# Substitutions in a minibinder against a plant NTF2-related export protein

The target is an NTF2-related export protein from flowering plants (Mesangiospermae).

Target sequence: MRARPNNPSIQRLRRRQEAEMDPDAVAKAFVEHYYSTFDTNRAGLANLYQESSMLTFEGQKIQGSPNIVAKLTSLPFQQCKHSITTVDCQPSGPAGGMLVFVSGNLQLSGEQHALKFSQMFHLMPTPQSSFYVLNDVFRLNYA

Starting minibinder: GWEEELRRLREEVRRAVEARDLRRLKEVYERIRRLRREVSRRYREVARAKGEGSREARELKRLVDEVERDEKLAKYHIALMEQEQ

Here is the predicted structure of the unmutated complex.
Amino acid sequence: MRARPNNPSIQRLRRRQEAEMDPDAVAKAFVEHYYSTFDTNRAGLANLYQESSMLTFEGQKIQGSPNIVAKLTSLPFQQCKHSITTVDCQPSGPAGGMLVFVSGNLQLSGEQHALKFSQMFHLMPTPQSSFYVLNDVFRLNYA
Amino acid sequence: GWEEELRRLREEVRRAVEARDLRRLKEVYERIRRLRREVSRRYREVARAKGEGSREARELKRLVDEVERDEKLAKYHIALMEQEQ
Repeated sequence: MRARPNNPSIQRLRRRQEAEMDPDAVAKAFVEHYYSTFDTNRAGLANLYQESSMLTFEGQKIQGSPNIVAKLTSLPFQQCKHSITTVDCQPSGPAGGMLVFVSGNLQLSGEQHALKFSQMFHLMPTPQSSFYVLNDVFRLNYA
Repeated sequence: GWEEELRRLREEVRRAVEARDLRRLKEVYERIRRLRREVSRRYREVARAKGEGSREARELKRLVDEVERDEKLAKYHIALMEQEQ
């Protein structure tokens, strides 16, 4: 289909479609999915990581989806609940990536007090118009 | 006082974790546990004498909660380091 050059209606449709992606909404949906999966079926996180993905967990660098999921499933707690306090996001680079910064509380089963945490995700688009985690940095916070 | 001691202990935990120094981390953890027992004892004394709703009891309860959170964080880091061995 060849439209006339400078057709205003076609240009407006393309701009609307591009503007319909709200990075904040995407980030919040990702964060909700990630922690729900972490808290209920942690092994299911494998679908969010690839061979190129890297997790830094309290300074330990872990490469690739199988190794990352093995680390997360081996943590010395099985039942936990993430409660998110803040989510910040911004586009990264020219390749459609997104940085997501999360702060919140990690409640371990049987413990009275939650642990404060921060986590950074660098999300990259997939061909299916979804996202995968390229970089993941996790820290438990002091105070 | 106890608040200053807790701040110092918190910093010592952070440094021990950064250095991956398990022995030092365990030593600091035990100091936090001693502090928790001291503050908890005083809280119970004040709560019995003046009631849990008194200003002094509420201030002590906040400190007990802070010490317990730092104790738990140190214990969790110990578990993480031991698992990495």

All structures and binding effects described here are predicted by computation, not measured.

## 1. Tyr76Leu

What does Tyr76Leu, in the binder's third helix, do to the starting design?

Predicted binding is about unchanged, so the starting design remains the parent, the best design so far. Tyrosine packs against target Pro76, Phe77, Leu108, Leu115 and Leu140, whereas leucine keeps only Phe77 and Leu140. This hydrophobic patch apparently does not require an aromatic ring.

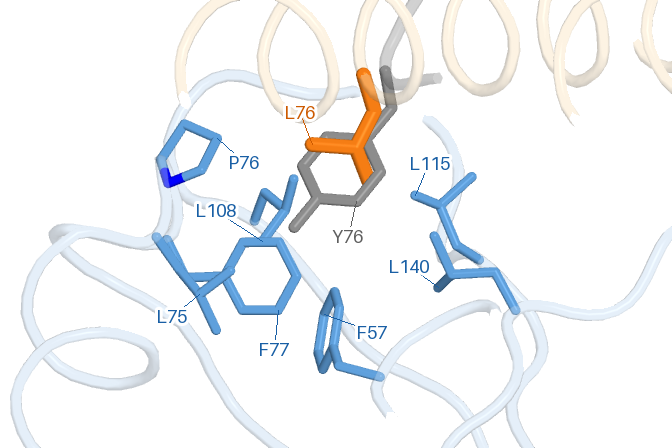
Tyr76Leu near target Pro76, Phe77 and Leu140, with the old side chain gray, the new one orange and target residues blue. These views use one predicted model apiece and draw its polar contacts as dashes; only those that persist from model to model count as bonds in the text.

## 2. Arg14Trp and Asp65Leu

How does the binder fare with Arg14Trp in helix 1 and Asp65Leu in helix 3?

The mutant underperforms badly in silico. In the parent, Arg14 lies against target Tyr142 and Asp65 against target His113. With both charged residues made hydrophobic, no reliable binding arrangement emerges, and neither substitution can be singled out.

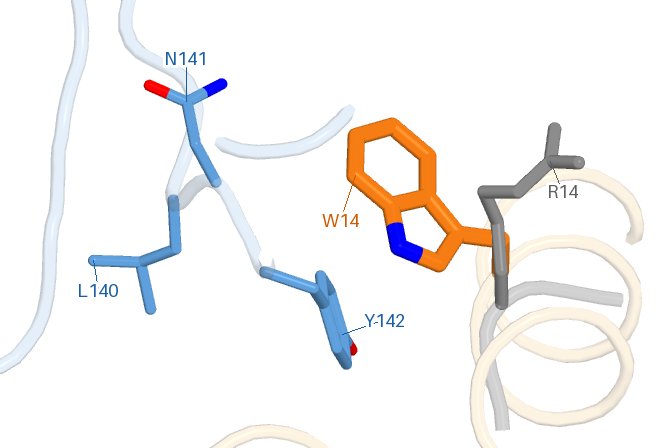
Arg14Trp beside target Leu140, Asn141 and Tyr142.

## 3. Asp65Glu and Leu80Tyr

What follows from Asp65Glu and Leu80Tyr, both in helix 3?

The predicted effect is strongly negative, and the binder's placement becomes uncertain. Glutamate preserves the charge next to target His113, while tyrosine puts a larger, more polar group where Leu80 meets target Phe57 and Pro76. Crowding there is plausible, but neither substitution is tested alone.

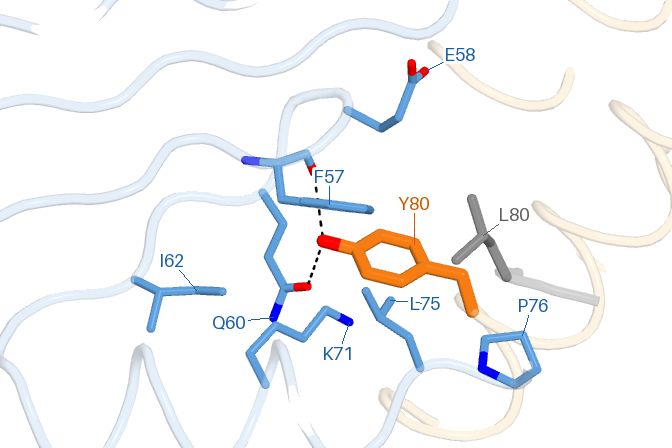
Leu80Tyr near target Phe57, Leu75 and Pro76.

## 4. Arg14Tyr and Arg69Asn

What happens with Arg14Tyr in helix 1 and Arg69Asn in helix 3?

The calculation heavily disfavors this mutant. The binder's arginines rest on target Tyr142 and His113, respectively, and arginine's long chain and flat tip suit packing against rings. Losing that packing may matter, but the modelled complex is too uncertain to show new contacts.

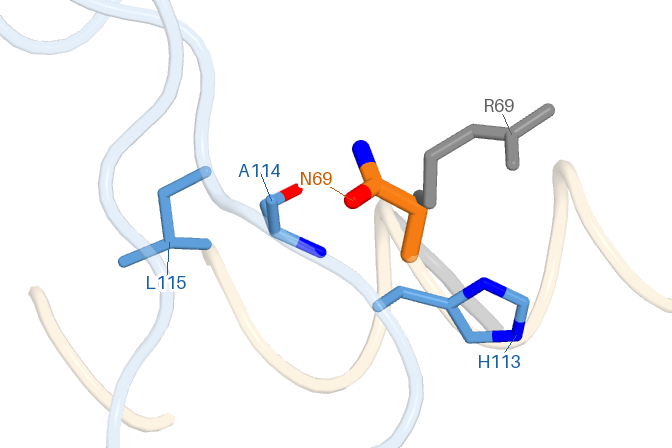
Arg69Asn near target His113 and Leu115, with the mutant superimposed on the parent's pose.

## 5. Arg33Lys and Tyr76Met

How do Arg33Lys in helix 2 and Tyr76Met in helix 3 affect the binder?

The mutant is a far better predicted binder and becomes the parent. Neither residue at position 33 touches the target consistently. Met76 keeps target Pro76, Phe77 and Leu115 but gives up Leu108 and Leu140. Binder His77 also loses its hydrogen bond to target Tyr142, and binder Ala79 its contact with target Pro76.

Flexible methionine may fit the hydrophobic patch more comfortably, but these contact losses do not explain the gain, and Lys33 could contribute indirectly.

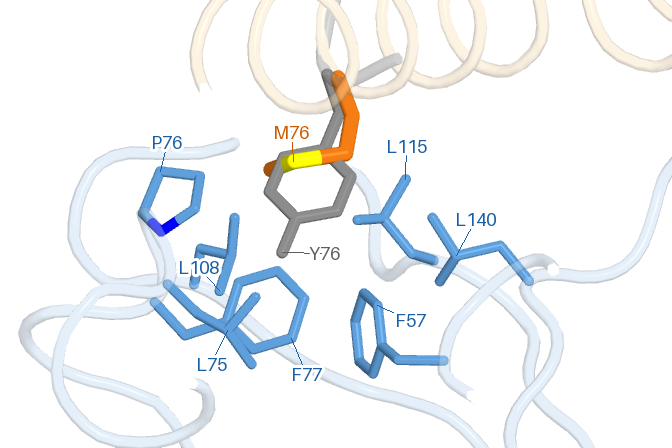
Tyr76Met among target Pro76, Phe77, Leu108, Leu115 and Leu140.

## 6. Arg10Tyr and Lys72Arg

What is the effect of Arg10Tyr in helix 1 with Lys72Arg in helix 3?

Predicted binding is weaker. Arg10 touches target Ala143, while Tyr10 packs against both Tyr142 and Ala143 and hydrogen-bonds to their backbone. Arg72 retains lysine's salt bridge to target Glu111 and adds packing on Glu111 and Leu115. The richer contacts leave the decline unexplained.

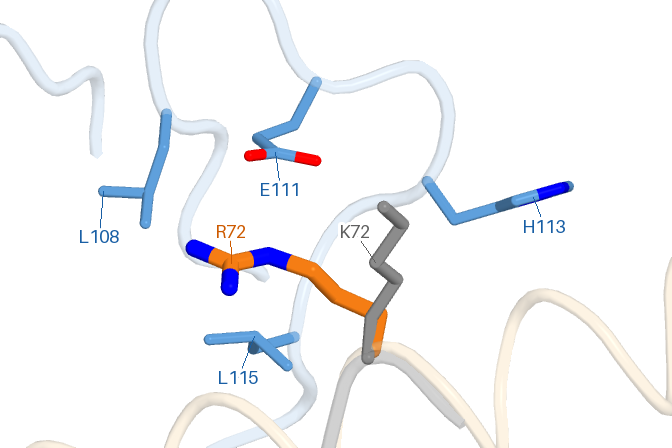
Lys72Arg near target Glu111, His113 and Leu115.

## 7. Arg14Lys and His77Glu

How does the calculation treat Arg14Lys in helix 1 with His77Glu in helix 3?

It strongly disfavors them. Lys14 still contacts target Tyr142. Binder His77 packs against target Glu58 and Leu140, whereas Glu77 hydrogen-bonds to Tyr142 and brings its negative charge close to Glu58. Repulsion is a likely contributor, though the loss of Arg14 may also count.

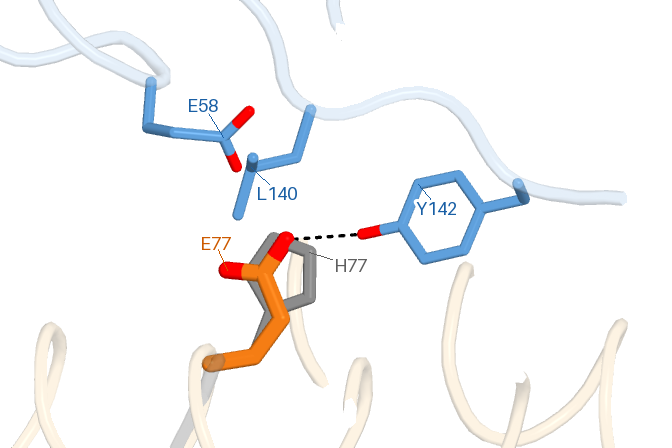
His77Glu near target Glu58, Leu140 and Tyr142.

## 8. Arg10Trp and Arg14Leu

What comes of Arg10Trp and Arg14Leu, a turn apart in helix 1?

This mutant is a much poorer predicted binder, with no dependable position on the target. The parent's arginines contact target Ala143 and Tyr142 at the end of the chain. That probably exposed site may suit long, charged side chains better than this hydrophobic pair.

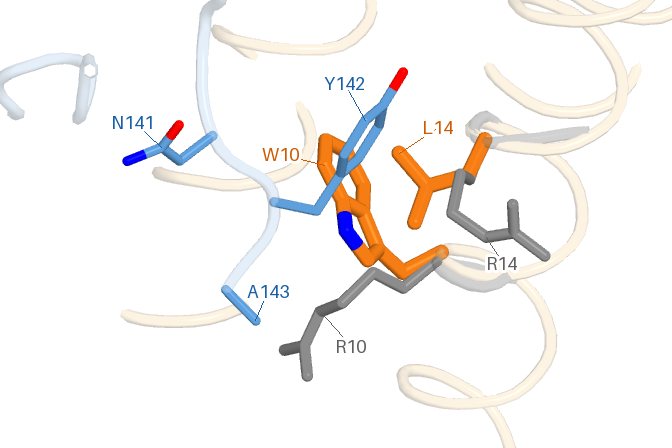
Arg10Trp and Arg14Leu near target Tyr142 and Ala143, with the mutant overlaid on the parent's pose.

## 9. Met76Leu and His77Asn

How do the adjacent helix 3 substitutions Met76Leu and His77Asn perform?

They underperform by a wide margin in silico. Leu76 keeps target Pro76 and Phe77 and trades Leu115 for Leu140. Asn77 only grazes target Glu58 and Tyr142, losing histidine's packing on Glu58 and Leu140. Elsewhere, binder Arg69 leaves target His113, and binder Glu84 meets target Gln60. Since Leu76 is tolerated in mutant 1, suspicion falls on the smaller Asn77.

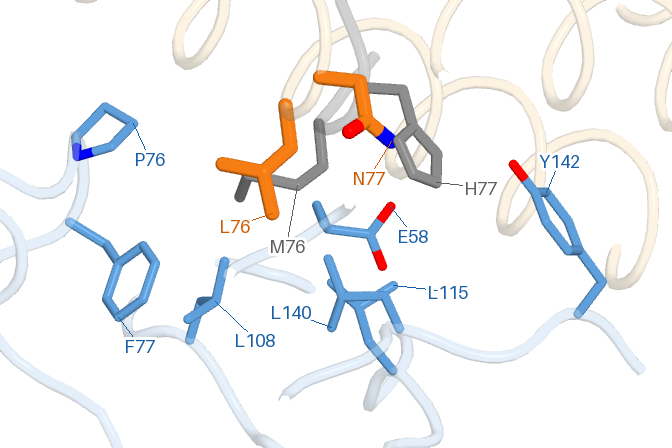
Met76Leu and His77Asn near target Glu58, Phe77, Leu140 and Tyr142.

## 10. Val17Trp and Glu68Ser

What results from Val17Trp in helix 1 and Glu68Ser in helix 3?

Predicted binding is much weaker. Val17 only brushes target Glu58 and Tyr142, while Trp17 packs against Glu58 and hydrogen-bonds to it, including its backbone. Ser68 touches target His113 but lacks glutamate's hydrogen bond.

Binder Arg10 and Arg14 lose target Ala143 and Tyr142, and binder His77 switches from packing on Glu58 to hydrogen bonding. The bulky tryptophan may displace helix 1, and the lost bond at position 68 may add to the cost.

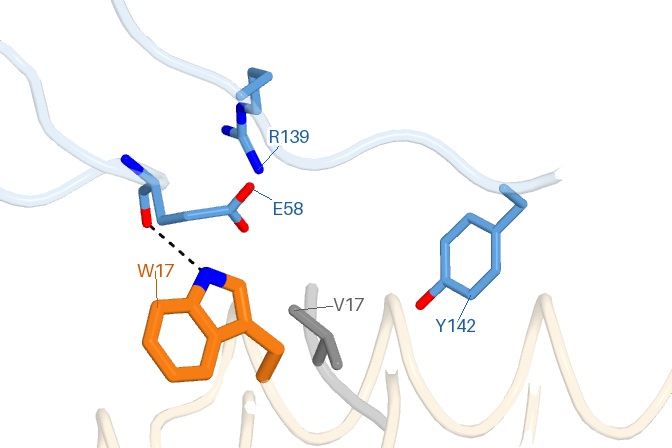
Val17Trp near target Glu58, Arg139 and Tyr142.

## 11. Lys72Thr and Leu73Ala

What do Lys72Thr and Leu73Ala, in the middle of helix 3, do?

Their predicted effect is large and negative. Thr72 packs on target Glu111 and Leu115, and the salt bridge to Glu111 passes to binder Lys75. Leu73 nestles against target Leu115, Leu140 and Tyr142, but alanine just skims Leu115. Binder His77 gains packing and a hydrogen bond with Tyr142, while binder Arg10 loses target Ala143. A hydrophobic gap at position 73 is the likeliest cause, although Thr72 is not tested separately.

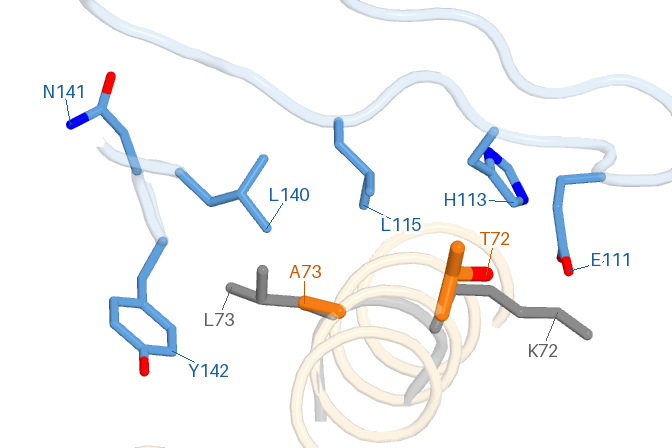
Lys72Thr and Leu73Ala near target Glu111, Leu115, Leu140 and Tyr142.

## 12. Leu73Ile

How does Leu73Ile, in helix 3, fare on its own?

It is sharply disfavored by the calculation, which finds no convincing pose. Isoleucine matches leucine in size but branches closer to the backbone, and it suits helices less well. The site formed by target Leu115, Leu140 and Tyr142 seems to demand leucine's shape as well as its hydrophobicity.

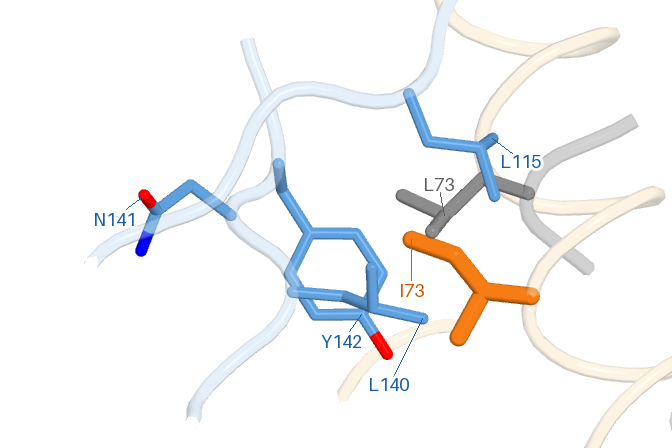
Leu73Ile near target Leu115, Leu140 and Tyr142.

## 13. Lys72Leu

What is the effect of Lys72Leu in helix 3?

The mutant outperforms the parent in silico and replaces it. Leucine gives up the salt bridge to target Glu111 and packs against Glu111, His113 and Leu115, while binder Lys75 takes over the bridge. The binder thus seems to gain hydrophobic packing without sacrificing the charge pair. Thr72 allows the same handover in mutant 11, but there Leu73 is missing.

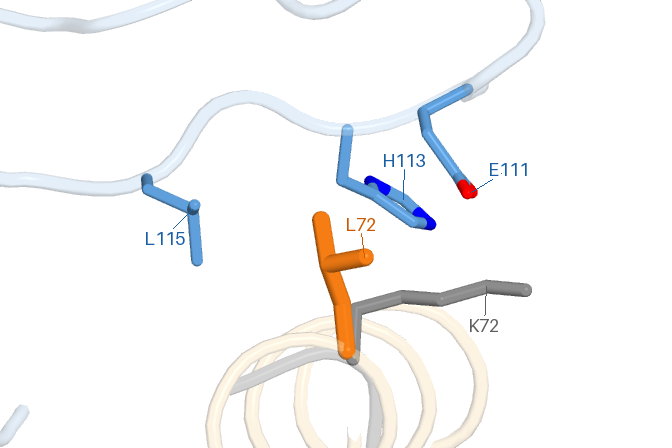
Lys72Leu beside target Glu111, His113 and Leu115.

## 14. Glu68Arg

What does reversing a helix 3 charge with Glu68Arg do?

Predicted binding hardly changes, and the parent stays. Arginine keeps the packing on target His113 but loses glutamate's hydrogen bond. Binder Leu72 also loses His113, while binder Arg10 and Gln83 gain target Tyr142 and Pro76, respectively. The hydrogen bond appears dispensable, at least with another long side chain in place.

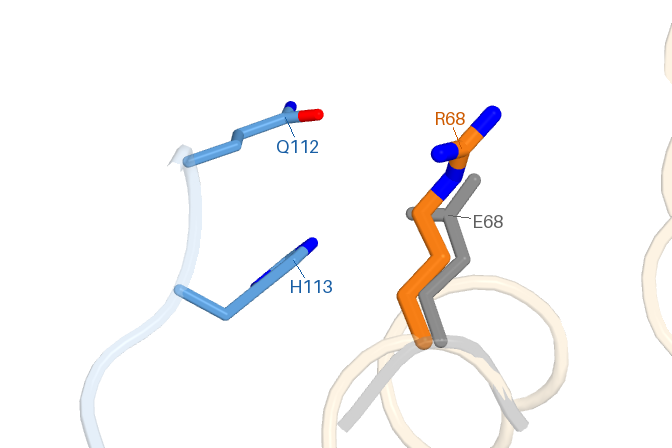
Glu68Arg near target Gln112 and His113.

## 15. Glu84Tyr

How does Glu84Tyr, at the end of helix 3, compare with the parent?

The predicted effect is neutral, so the substitution is not kept. Glutamate rests against target Gln60, which tyrosine scarcely reaches, and binder Gln83 picks up target Pro76. This peripheral position seems to offer a ring little to pack against.

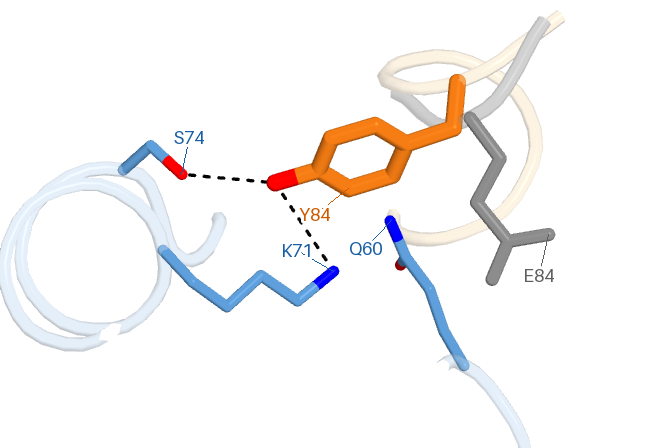
Glu84Tyr near target Gln60, Lys71 and Ser74.

## 16. Arg69Glu and Met76Leu

What happens when Arg69Glu accompanies Met76Leu in helix 3?

The calculation favors this mutant, making it the new parent. Glu69 packs on target His113, as arginine does. Leu76 holds target Phe77 and Leu140 but drops methionine's contacts with Pro76 and Leu115, while binder Gln83 gains Pro76.

Glutamate may complement histidine better, or stabilize a binder rich in positive charge, but the contacts do not settle which substitution helps. The result does strengthen the case against Asn77 in mutant 9.

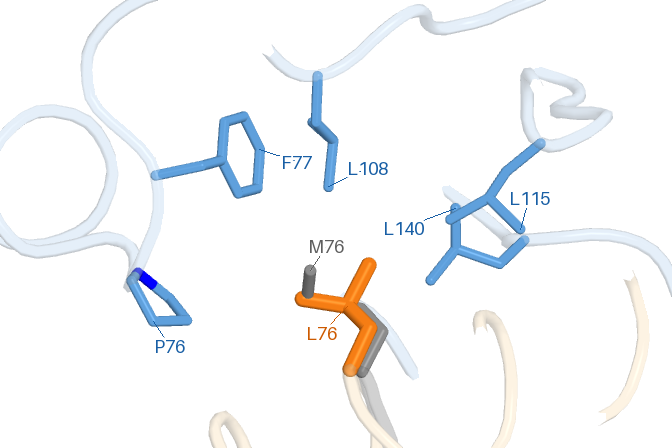
Met76Leu among target Pro76, Phe77, Leu115 and Leu140.

## 17. Val17Trp

How does Val17Trp, in helix 1, perform alone?

It yields a poorer predicted binder. Tryptophan again replaces valine's glancing contacts with packing and hydrogen bonds to target Glu58. Binder Glu18 gains a salt bridge to target Arg139, and binder His77 again trades packing on Glu58 for a hydrogen bond. That rearrangement, shared with mutant 10, suggests the large ring disturbs an existing fit.

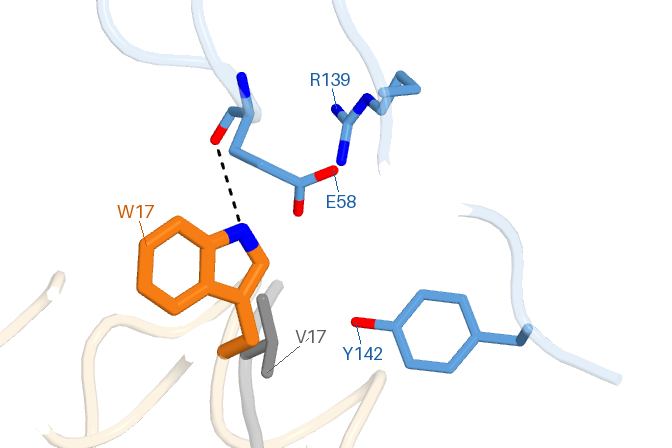
Val17Trp beside target Glu58, Arg139 and Tyr142.

## 18. Arg14Asn and Asp70Ser

What follows from Arg14Asn in helix 1 and Asp70Ser in helix 3?

Predicted binding is far weaker. Asn14 still touches target Tyr142, but binder Arg10 loses target Ala143. Position 70 has no lasting target contact before or after. This points toward a need for Arg14, although serine could also destabilize helix 3.

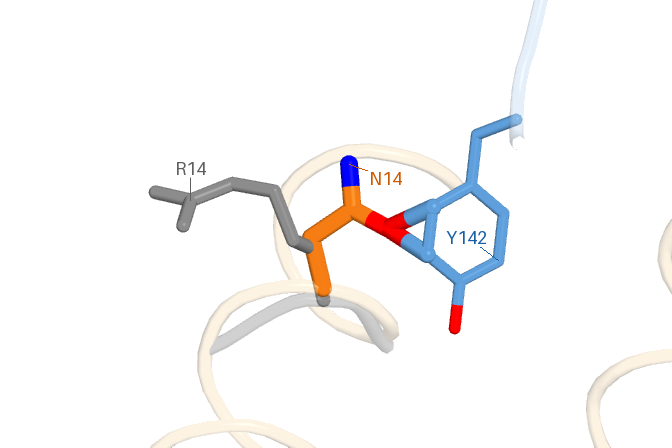
Arg14Asn beside target Tyr142.

## 19. Glu68Arg and Glu69Phe

What do Glu68Arg and Glu69Phe do together in helix 3?

The mutant underperforms severely in silico, and its position on the target is unresolved. Both parent glutamates contact target His113. Because Glu68Arg alone is neutral on an earlier parent, the bulky Phe69, or losing both negative charges at once, is the more probable cause.

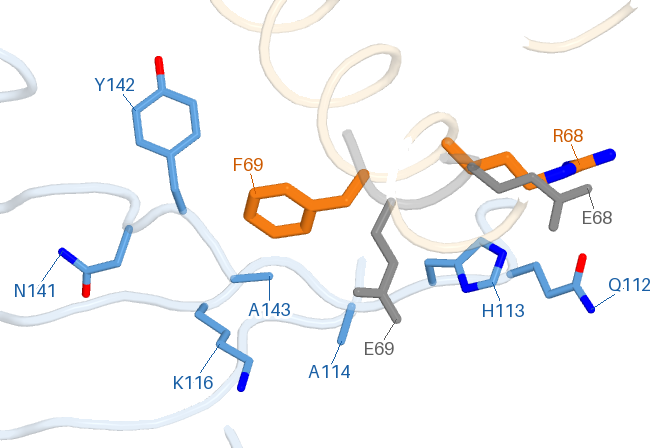
Glu68Arg and Glu69Phe near target Gln112, His113 and Lys116.

## What the target wants from a binder

The best design is mutant 16, a far better predicted binder than the start, with a confidently modelled interface. Relative to the start, it carries Arg33Lys, Arg69Glu, Lys72Leu and Tyr76Leu.

Final sequence: GWEEELRRLREEVRRAVEARDLRRLKEVYERIKRLRREVSRRYREVARAKGEGSREARELKRLVDEVEEDELLAKLHIALMEQEQ

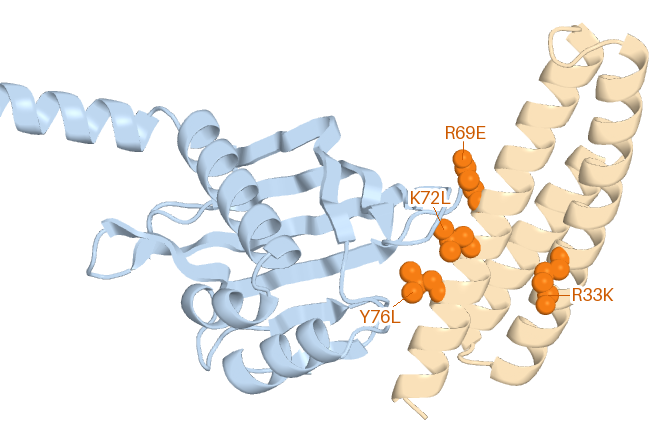
The final complex, with the target pale blue, the binder pale orange and side chains that differ from the start as orange spheres.

The predictions favor an aliphatic face on helix 3. Binder Leu73, against target Leu115, Leu140 and Tyr142, appears especially sensitive to shape. Leu72 extends this face toward target Glu111 and Leu115. Position 76 accepts leucine or methionine against target Phe77, and Leu80 covers target Phe57 and Pro76.

Around this core, the favored side chains are mostly polar. Binder Asp65, Glu68 and Glu69 meet target His113, binder Lys75 pairs with target Glu111, and binder His77 packs on target Glu58. In helix 1, Arg10 and Arg14 rest on the target's final residues. Every mutant lacking Arg14 is strongly disfavored, though each also carries another substitution.

The calculations argue against isoleucine at binder position 73 and tryptophan at 17. Less certainly, since the evidence comes from paired substitutions, they discourage alanine at 73, glutamate or asparagine at 77, and aromatic rings at 10, 69 and 80. They favor a well-fitting hydrophobic core with polar edges over simply adding contacts.